# Reading a minibinder interface, one step at a time

The starting design is a 63-residue minibinder that lays its first helix across a largely helical surface of its target, a CHAD domain-containing protein from Bacteroidia.

Starting design: NAAIDAVEFAISLLPFAVEFAEDALDEHEGNPTGLTPEDYREIIRELKRAIRTLQRILRILTS

Target: MHFSKLSFDEYISRVAALIGNSLGDSNILTATSRFGYSEDRLREGEQHYKDVLAYSQMQEDAIQEKLRAHDERKKLYALVRKSYMKMLQIARIAFDKDAIISKALQLDGPRMTNLDAWMNQVALFGNRLLGEERWLKMLTQYGIGRKDIQGMMKELDQLRSVALLCEQSKKESKKQTAAKKQKLKVLQEWVSDYLKIAKIALDEKPELYQQLKM

Folding the sequences together gives this model.
């Protein structure tokens, strides 16, 4: 079932009115009580309505957390990329004509475009430079020191952490969306059944049924 | 190399937009955004087409 936000809000508002009018008008309540929809049964419907509201808020909160994590991941990616590409271009100059170092640091060719593969490529560059003093010393001649490589690796660790948070928040968002959908289905079924009975119970009082009609 | 760098950057960012649109489509029923499911599907198709075009351009630039 698909709802726009306007359609969902409108439906929920109409259900609130349906339940409120049924509980608040003794003529309606008396009539529907004869057909199994006493105050207790109407309060069960009210609880379904309240559940939908609660799960709608939980779903909205989960979606906002996911959006925040996505935005942070994009910002961290851009930050790491800026640091990495600057040092990569310098390394290409410093190690030009050294096929062994160029292969070990993956200096040549296009960068990986899949995020996980790209992060591994950055990690390989940083870790091998930190582990090879001679190579790092060569870069210091171009203004890149150990602290610069370590700074990029710290930024990369932050990016990896937020990438994991993105996956976790995506799972949580999907879970809350499914939970809201289930609560809405229960409410919709209850409302449908009630309206069928209310039409029968109020067949000689059409003005009262008109107050309930959705 | 400036053209290569620009194309690589675009290829690296577009998958974030695809992921965002795919997630929004998956959750559209529970969180409407003013766009229809068909709008999201068209956006996803266009983004994926752009990625393929840029990947082709990158292969030409690096051949």

At one end of that helix, binder residues 8 to 16 sit near target Y77, R81 and the loop from P110 to N114. Farther along, acidic binder side chains face target R73, K66, K170, K174 and K181. The second helix touches target P110 through binder L58. All structures and binding outcomes here come from computation, and none has been measured.

## Step 1. F16Q

What happens when glutamine replaces binder F16?

Prediction: F16Q scores far below the starting design. The phenylalanine rests against target R73, Y77 and L115, whereas the variant cannot be placed reliably. A flexible, polar amide is probably a poor substitute for the ring's broad nonpolar surface.

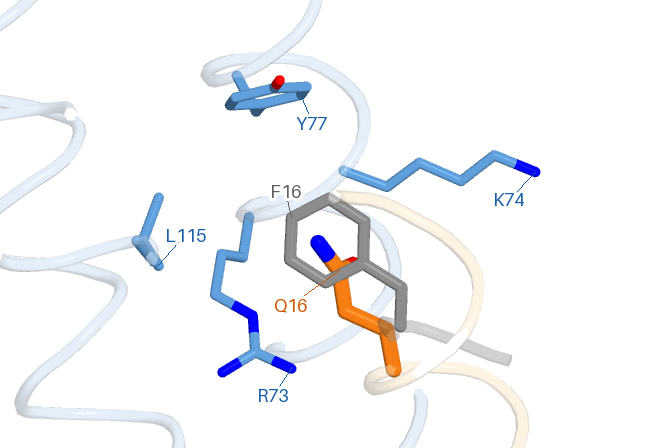
F16Q is shown with the old side chain in gray, the new one in orange, and target R73, K74, Y77 and L115 in blue. Here and below, any dashes link polar atoms that lie close in one sampled model; some don't hold up in repeat predictions, and the text doesn't count them.

## Step 2. D5E + F16V

How does valine fare at position 16, alongside a longer acid at 5?

Prediction: The pair is computed to be strongly unfavorable. Binder D5 starts with hydrogen bonds to target R81 and Q89, but no dependable arrangement emerges afterward. Valine may be too short to fill the ring's space, although D5E could contribute too.

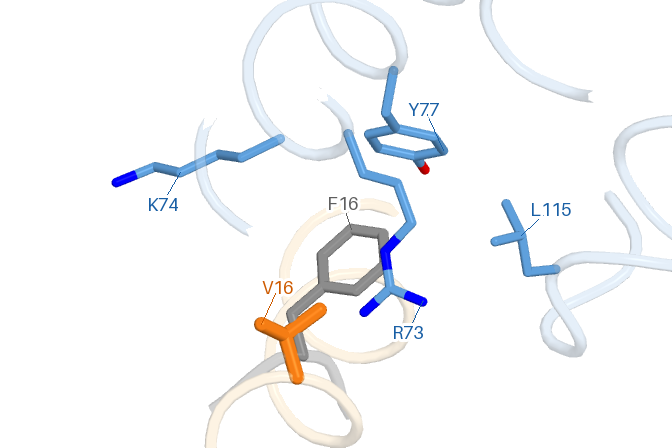
F16V appears beside target R73, K74, Y77 and L115.

## Step 3. F20I + E27L

What do aliphatic side chains do farther along the helix?

Prediction: Predicted affinity is much lower. In the running best, binder F20 touches target L67, while binder E27 forms a salt bridge with target K66 and a hydrogen bond with S173. Leucine's side chain can make neither bond, a possible cause, but the variant's placement is too uncertain to tell.

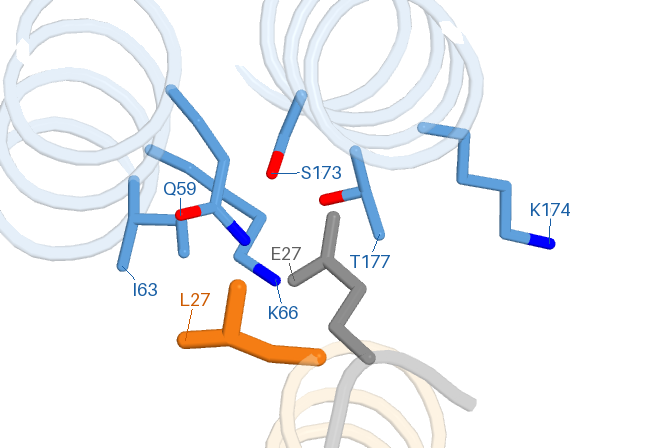
E27L, overlaid on the earlier design's pose, is shown near target I63, K66, S173 and T177.

## Step 4. S12I

What follows from exchanging binder S12 for isoleucine?

Prediction: S12I is predicted to be highly advantageous and becomes the running best. Serine hydrogen-bonds to target Y77. Isoleucine gives up that bond but keeps touching the ring and reaches target T113, L115 and W118. Filling this largely nonpolar pocket apparently outweighs the losses, which include binder D26's salt bridge to target K174.

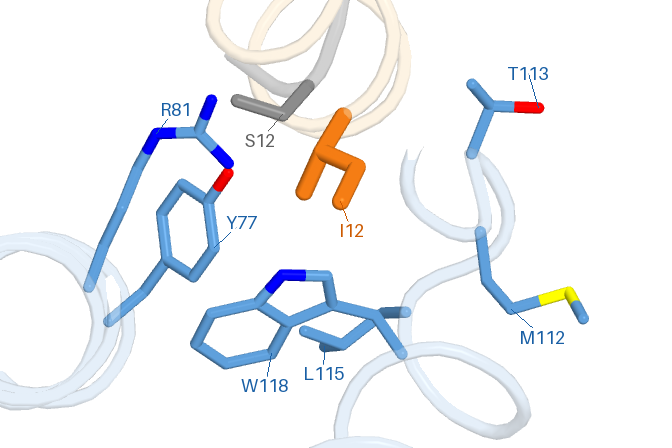
S12I is drawn among target Y77, T113, L115 and W118.

## Step 5. I12L

Does it matter which isomer occupies position 12?

Prediction: I12L scores below the running best. Leucine meets the same target residues, Y77, T113, L115 and W118, so the local contacts do not explain the drop. Its different branching may fit less snugly, and binder E8 also loses a salt bridge to target R81.

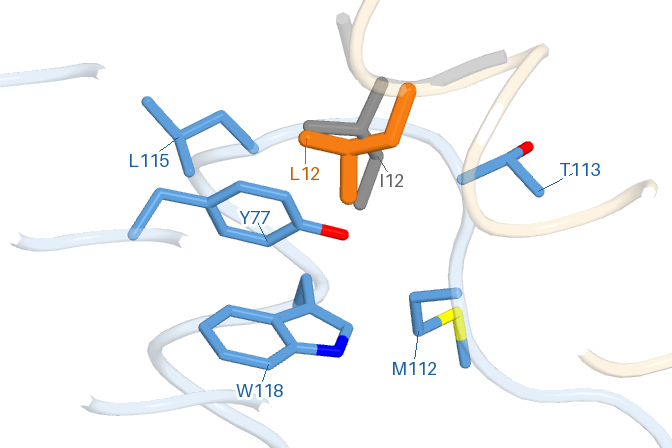
I12L sits beside target Y77, T113, L115 and W118.

## Step 6. E19D + D26Y

How does a shorter acid at 19 combine with tyrosine at 26?

Prediction: The predicted effect is negative. Binder residue 19 switches its salt bridge from target R73 to K170. The tyrosine keeps a backbone hydrogen bond to target K181 and adds contact with K174 and T177. Losing the arginine pairing may cost more than the ring supplies, though the replacements are not separated.

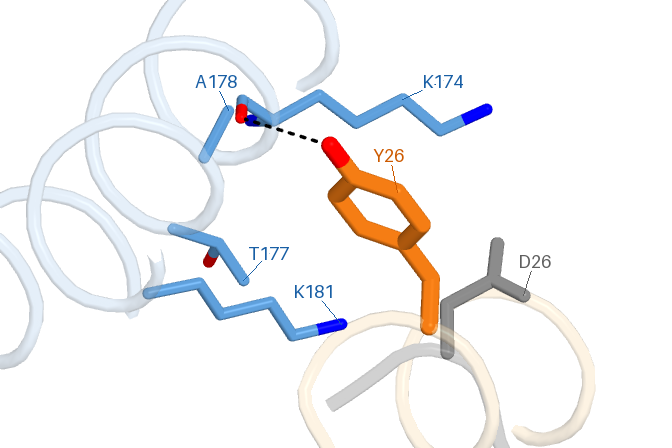
D26Y is shown with target K174, T177, A178 and K181.

## Step 7. D5Y + E27K

What comes of a ring at 5 and a charge reversal at 27?

Prediction: Together they are predicted to be severely damaging. Binder Y5 gains contacts with target M85 and R92. Binder K27 pairs with target E60, abandoning the glutamate's links to target I63, K66 and S173. A positive charge plausibly suits this lysine-rich stretch poorly, but D5Y may share responsibility.

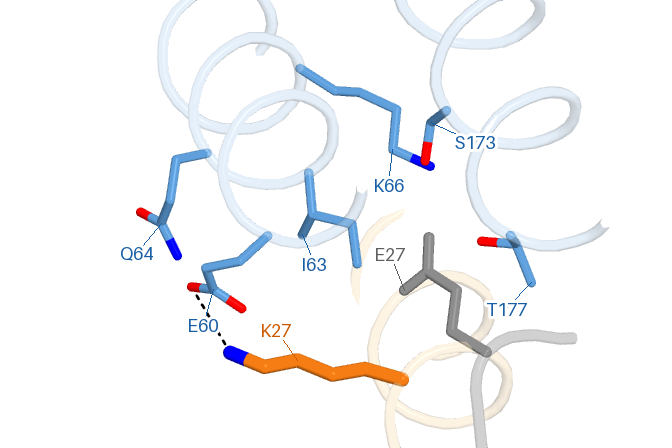
E27K appears with target E60, I63, K66 and S173.

## Step 8. D26Y + G30V

What if tyrosine at 26 comes with valine at 30?

Prediction: Predicted affinity is higher, and both replacements join S12I in the running best. Binder Y26 lies against target K174 and T177. Where glycine had no steady partner, valine meets target K180 and K181, with a backbone hydrogen bond to K180. Both side chains probably exploit the lysines' nonpolar stems, though their shares are unknown.

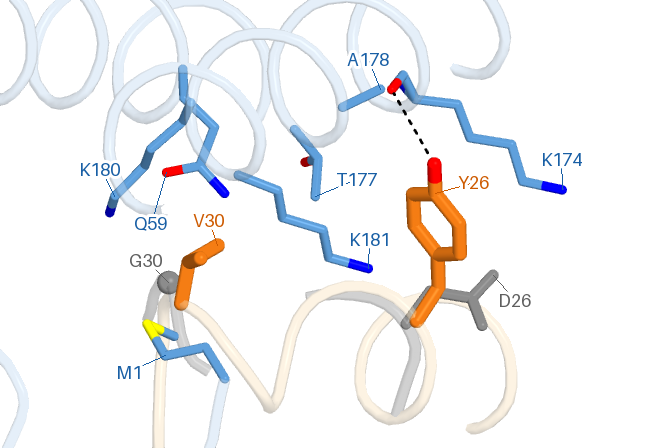
D26Y + G30V is drawn against target K174, T177, K180 and K181.

## Step 9. D23W + N31Y

How do aromatics fare at position 23 and in the binder's loop?

Prediction: The pair is predicted to be tolerated, leaving the running best unchanged. Tryptophan trades salt bridges to target K66 and K170 for broad contact with those lysines, I63, L67 and S173. Tyrosine trades hydrogen bonds to target Q59 and K180 for contact with I63 and L67. New packing seems to offset lost polar bonds.

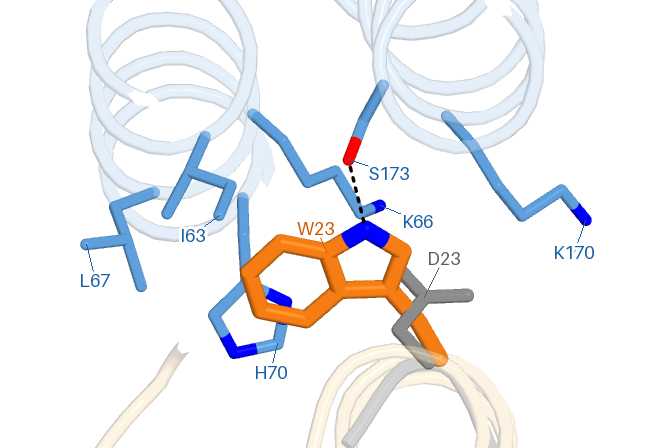
D23W is shown among target I63, K66, L67, K170 and S173.

## Step 10. L13F

What does enlarging binder L13 to phenylalanine do?

Prediction: L13F scores about level with the running best and is not kept. The ring retains target Y77 and adds H70 and K74, but binder E8 loses its contact with target P110 and its hydrogen bond to R111. These changes may cancel.

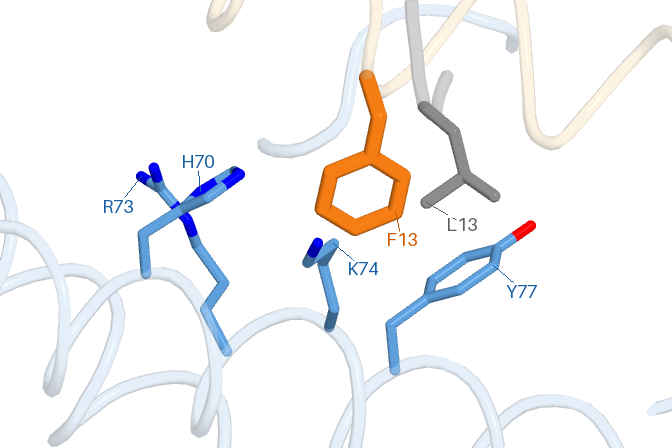
L13F lies near target H70, R73, K74 and Y77.

## Step 11. F16I + D23A

What is the effect of trimming positions 16 and 23?

Prediction: This combination is computed to be unfavorable. Isoleucine only grazes target R73, where phenylalanine engaged both R73 and L115. Alanine just brushes target K66 and cannot keep the salt bridges to K66 and K170. Either loss could account for the decline.

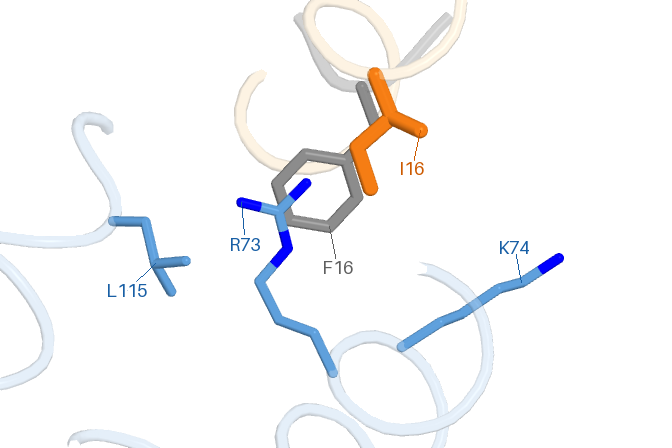
F16I appears next to target R73, K74 and L115.

## Step 12. F9E + E29F

What if binder positions 9 and 29 exchange side chains?

Prediction: Predicted affinity is about the same, so the running best stays. Glutamate at 9 gives up target Y77 but adds a salt bridge to its contact with target R81. Phenylalanine at 29 still touches target K181, without the salt bridge. One charge pair may compensate for the other.

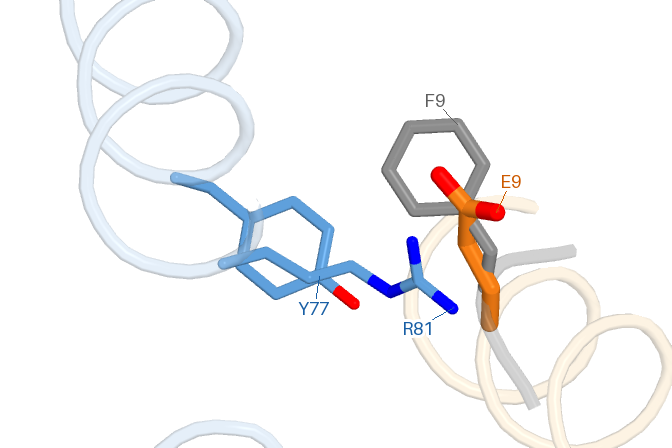
F9E is shown with target Y77 and R81.

## Step 13. F16Y + D23P

How does the helix respond to tyrosine at 16 and proline at 23?

Prediction: The predicted effect is strongly negative, with no trustworthy placement on the target. Proline removes the acid that paired with target K66 and K170 and, lacking a backbone NH, may distort the helix. Tyrosine adds a hydroxyl to the ring that met target R73 and L115, but its separate effect is unknown.

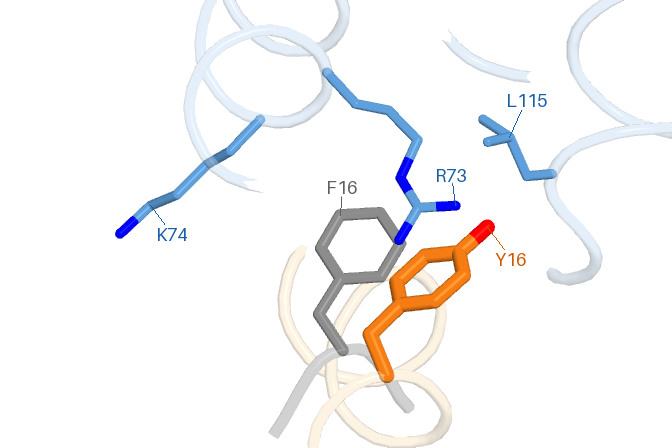
F16Y is drawn beside target R73, K74 and L115.

## Step 14. D23L + V30M

What do leucine at 23 and methionine at 30 bring?

Prediction: The replacements are computed to be roughly neutral and are not carried forward. Leucine lies along target K66, K170 and K174 without aspartate's salt bridges. Methionine keeps valine's partners and extends to target T177 and L184. Extra nonpolar contact perhaps just repays the lost charge pairing.

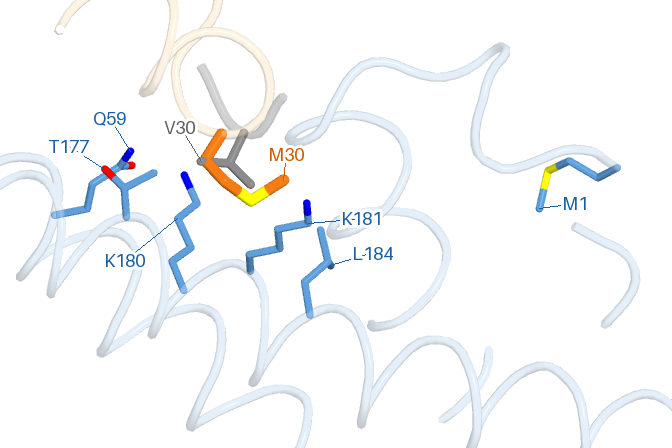
V30M appears among target T177, K180, K181 and L184.

## Step 15. E8F + E29W

What happens when rings replace glutamates near both ends of the helix?

Prediction: The variant scores far below the running best, and its position on the target is unresolved. Binder E8 had touched target P110 and hydrogen-bonded to the R111 backbone, while binder E29 paired with target K181. Since a ring at 29 was tolerated in step 12, E8F is the likelier cause, though tryptophan's bulk could matter.

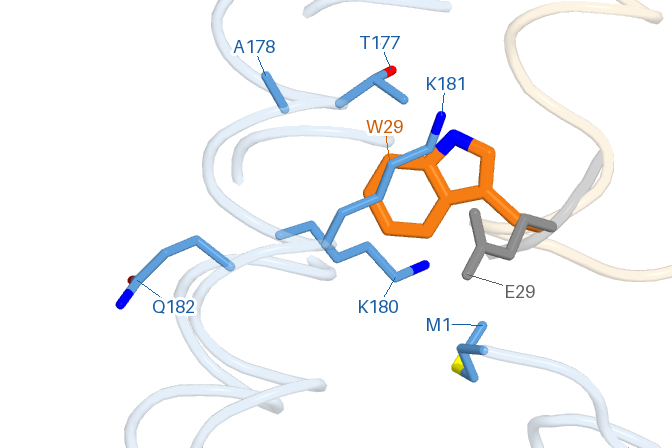
E29W, superimposed on the earlier design's pose, is shown near target T177, A178, K180 and K181.

## Step 16. D23W + L58Y

How does tryptophan at 23 fare with tyrosine on the second helix?

Prediction: This pair is predicted to be very damaging. Binder W23 touches target K66, S173 and K174 and forfeits the salt bridges. Binder Y58 reaches target P110, R111 and T113, where leucine only skimmed T113, and binder E8 loses target P110. As D23W was tolerated with N31Y, Y58 may crowd the target loop, but the contacts do not explain so large a drop.

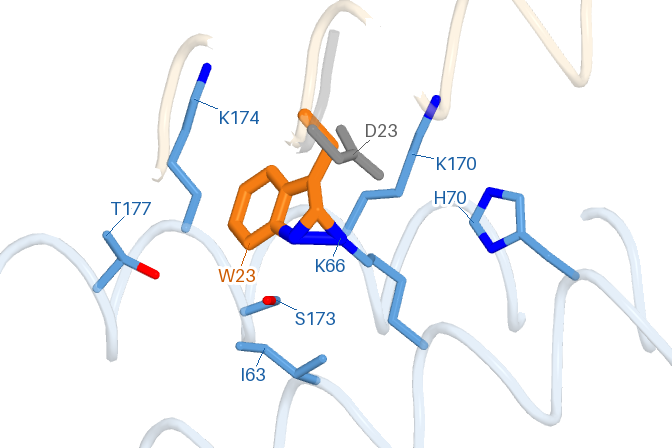
D23W is drawn with target K66, K170, S173 and K174.

## Step 17. A17D + F20E

What results from adding acids at positions 17 and 20?

Prediction: The pair is computed to be favorable and becomes the running best. Alanine had no steady contact, whereas aspartate forms a salt bridge with target K74. Glutamate touches target L67 as phenylalanine did, and binder F16 regains target Y77. Added negative charge probably complements this basic surface, although neither replacement is tested alone.

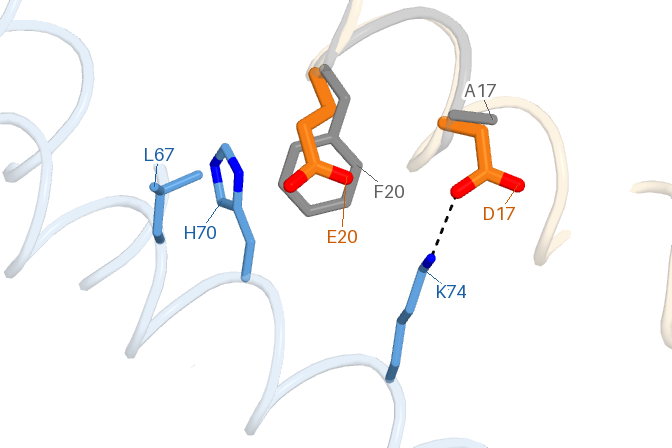
A17D + F20E is shown facing target L67, H70 and K74.

## The final design and what the target wants

The best design overall carries S12I + A17D + F20E + D26Y + G30V. It scores far above the start, and its interface is modelled with confidence.

Final design: NAAIDAVEFAIILLPFDVEEAEDALYEHEVNPTGLTPEDYREIIRELKRAIRTLQRILRILTS

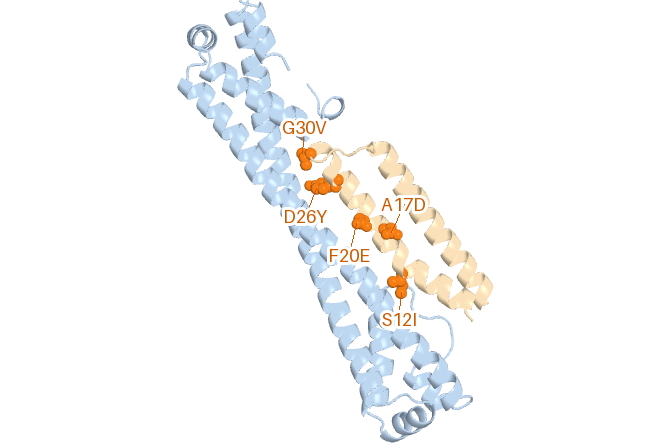
The whole final complex shows the target in pale blue and the binder in pale orange, with side chains that differ from the start as orange spheres.

The predictions favor a nonpolar anchor at binder positions 12 and 16. Isoleucine at 12, beside target Y77, L115 and W118, is preferred to leucine and strongly to serine. Phenylalanine is worth keeping at 16: every variant replacing it scores lower, though only glutamine is tested alone.

Along the middle of the helix, the predictions favor acids at binder positions 17, 19, 20, 23 and 27, on a face lined by target K66, R73, K74 and K170. Position 23 can trade its charge for packing in some combinations, without a net gain. Toward the helix's end, tyrosine at 26 and valine at 30 are favored together against target K174, T177, K180 and K181.

The predictions argue for keeping binder E8 at the target loop and against proline within the helix, leucine or lysine at 27, and tyrosine at 58, although each of these cautions rests on paired replacements. Bulk alone is not favored, since larger side chains often touch more of this target without raising predicted affinity.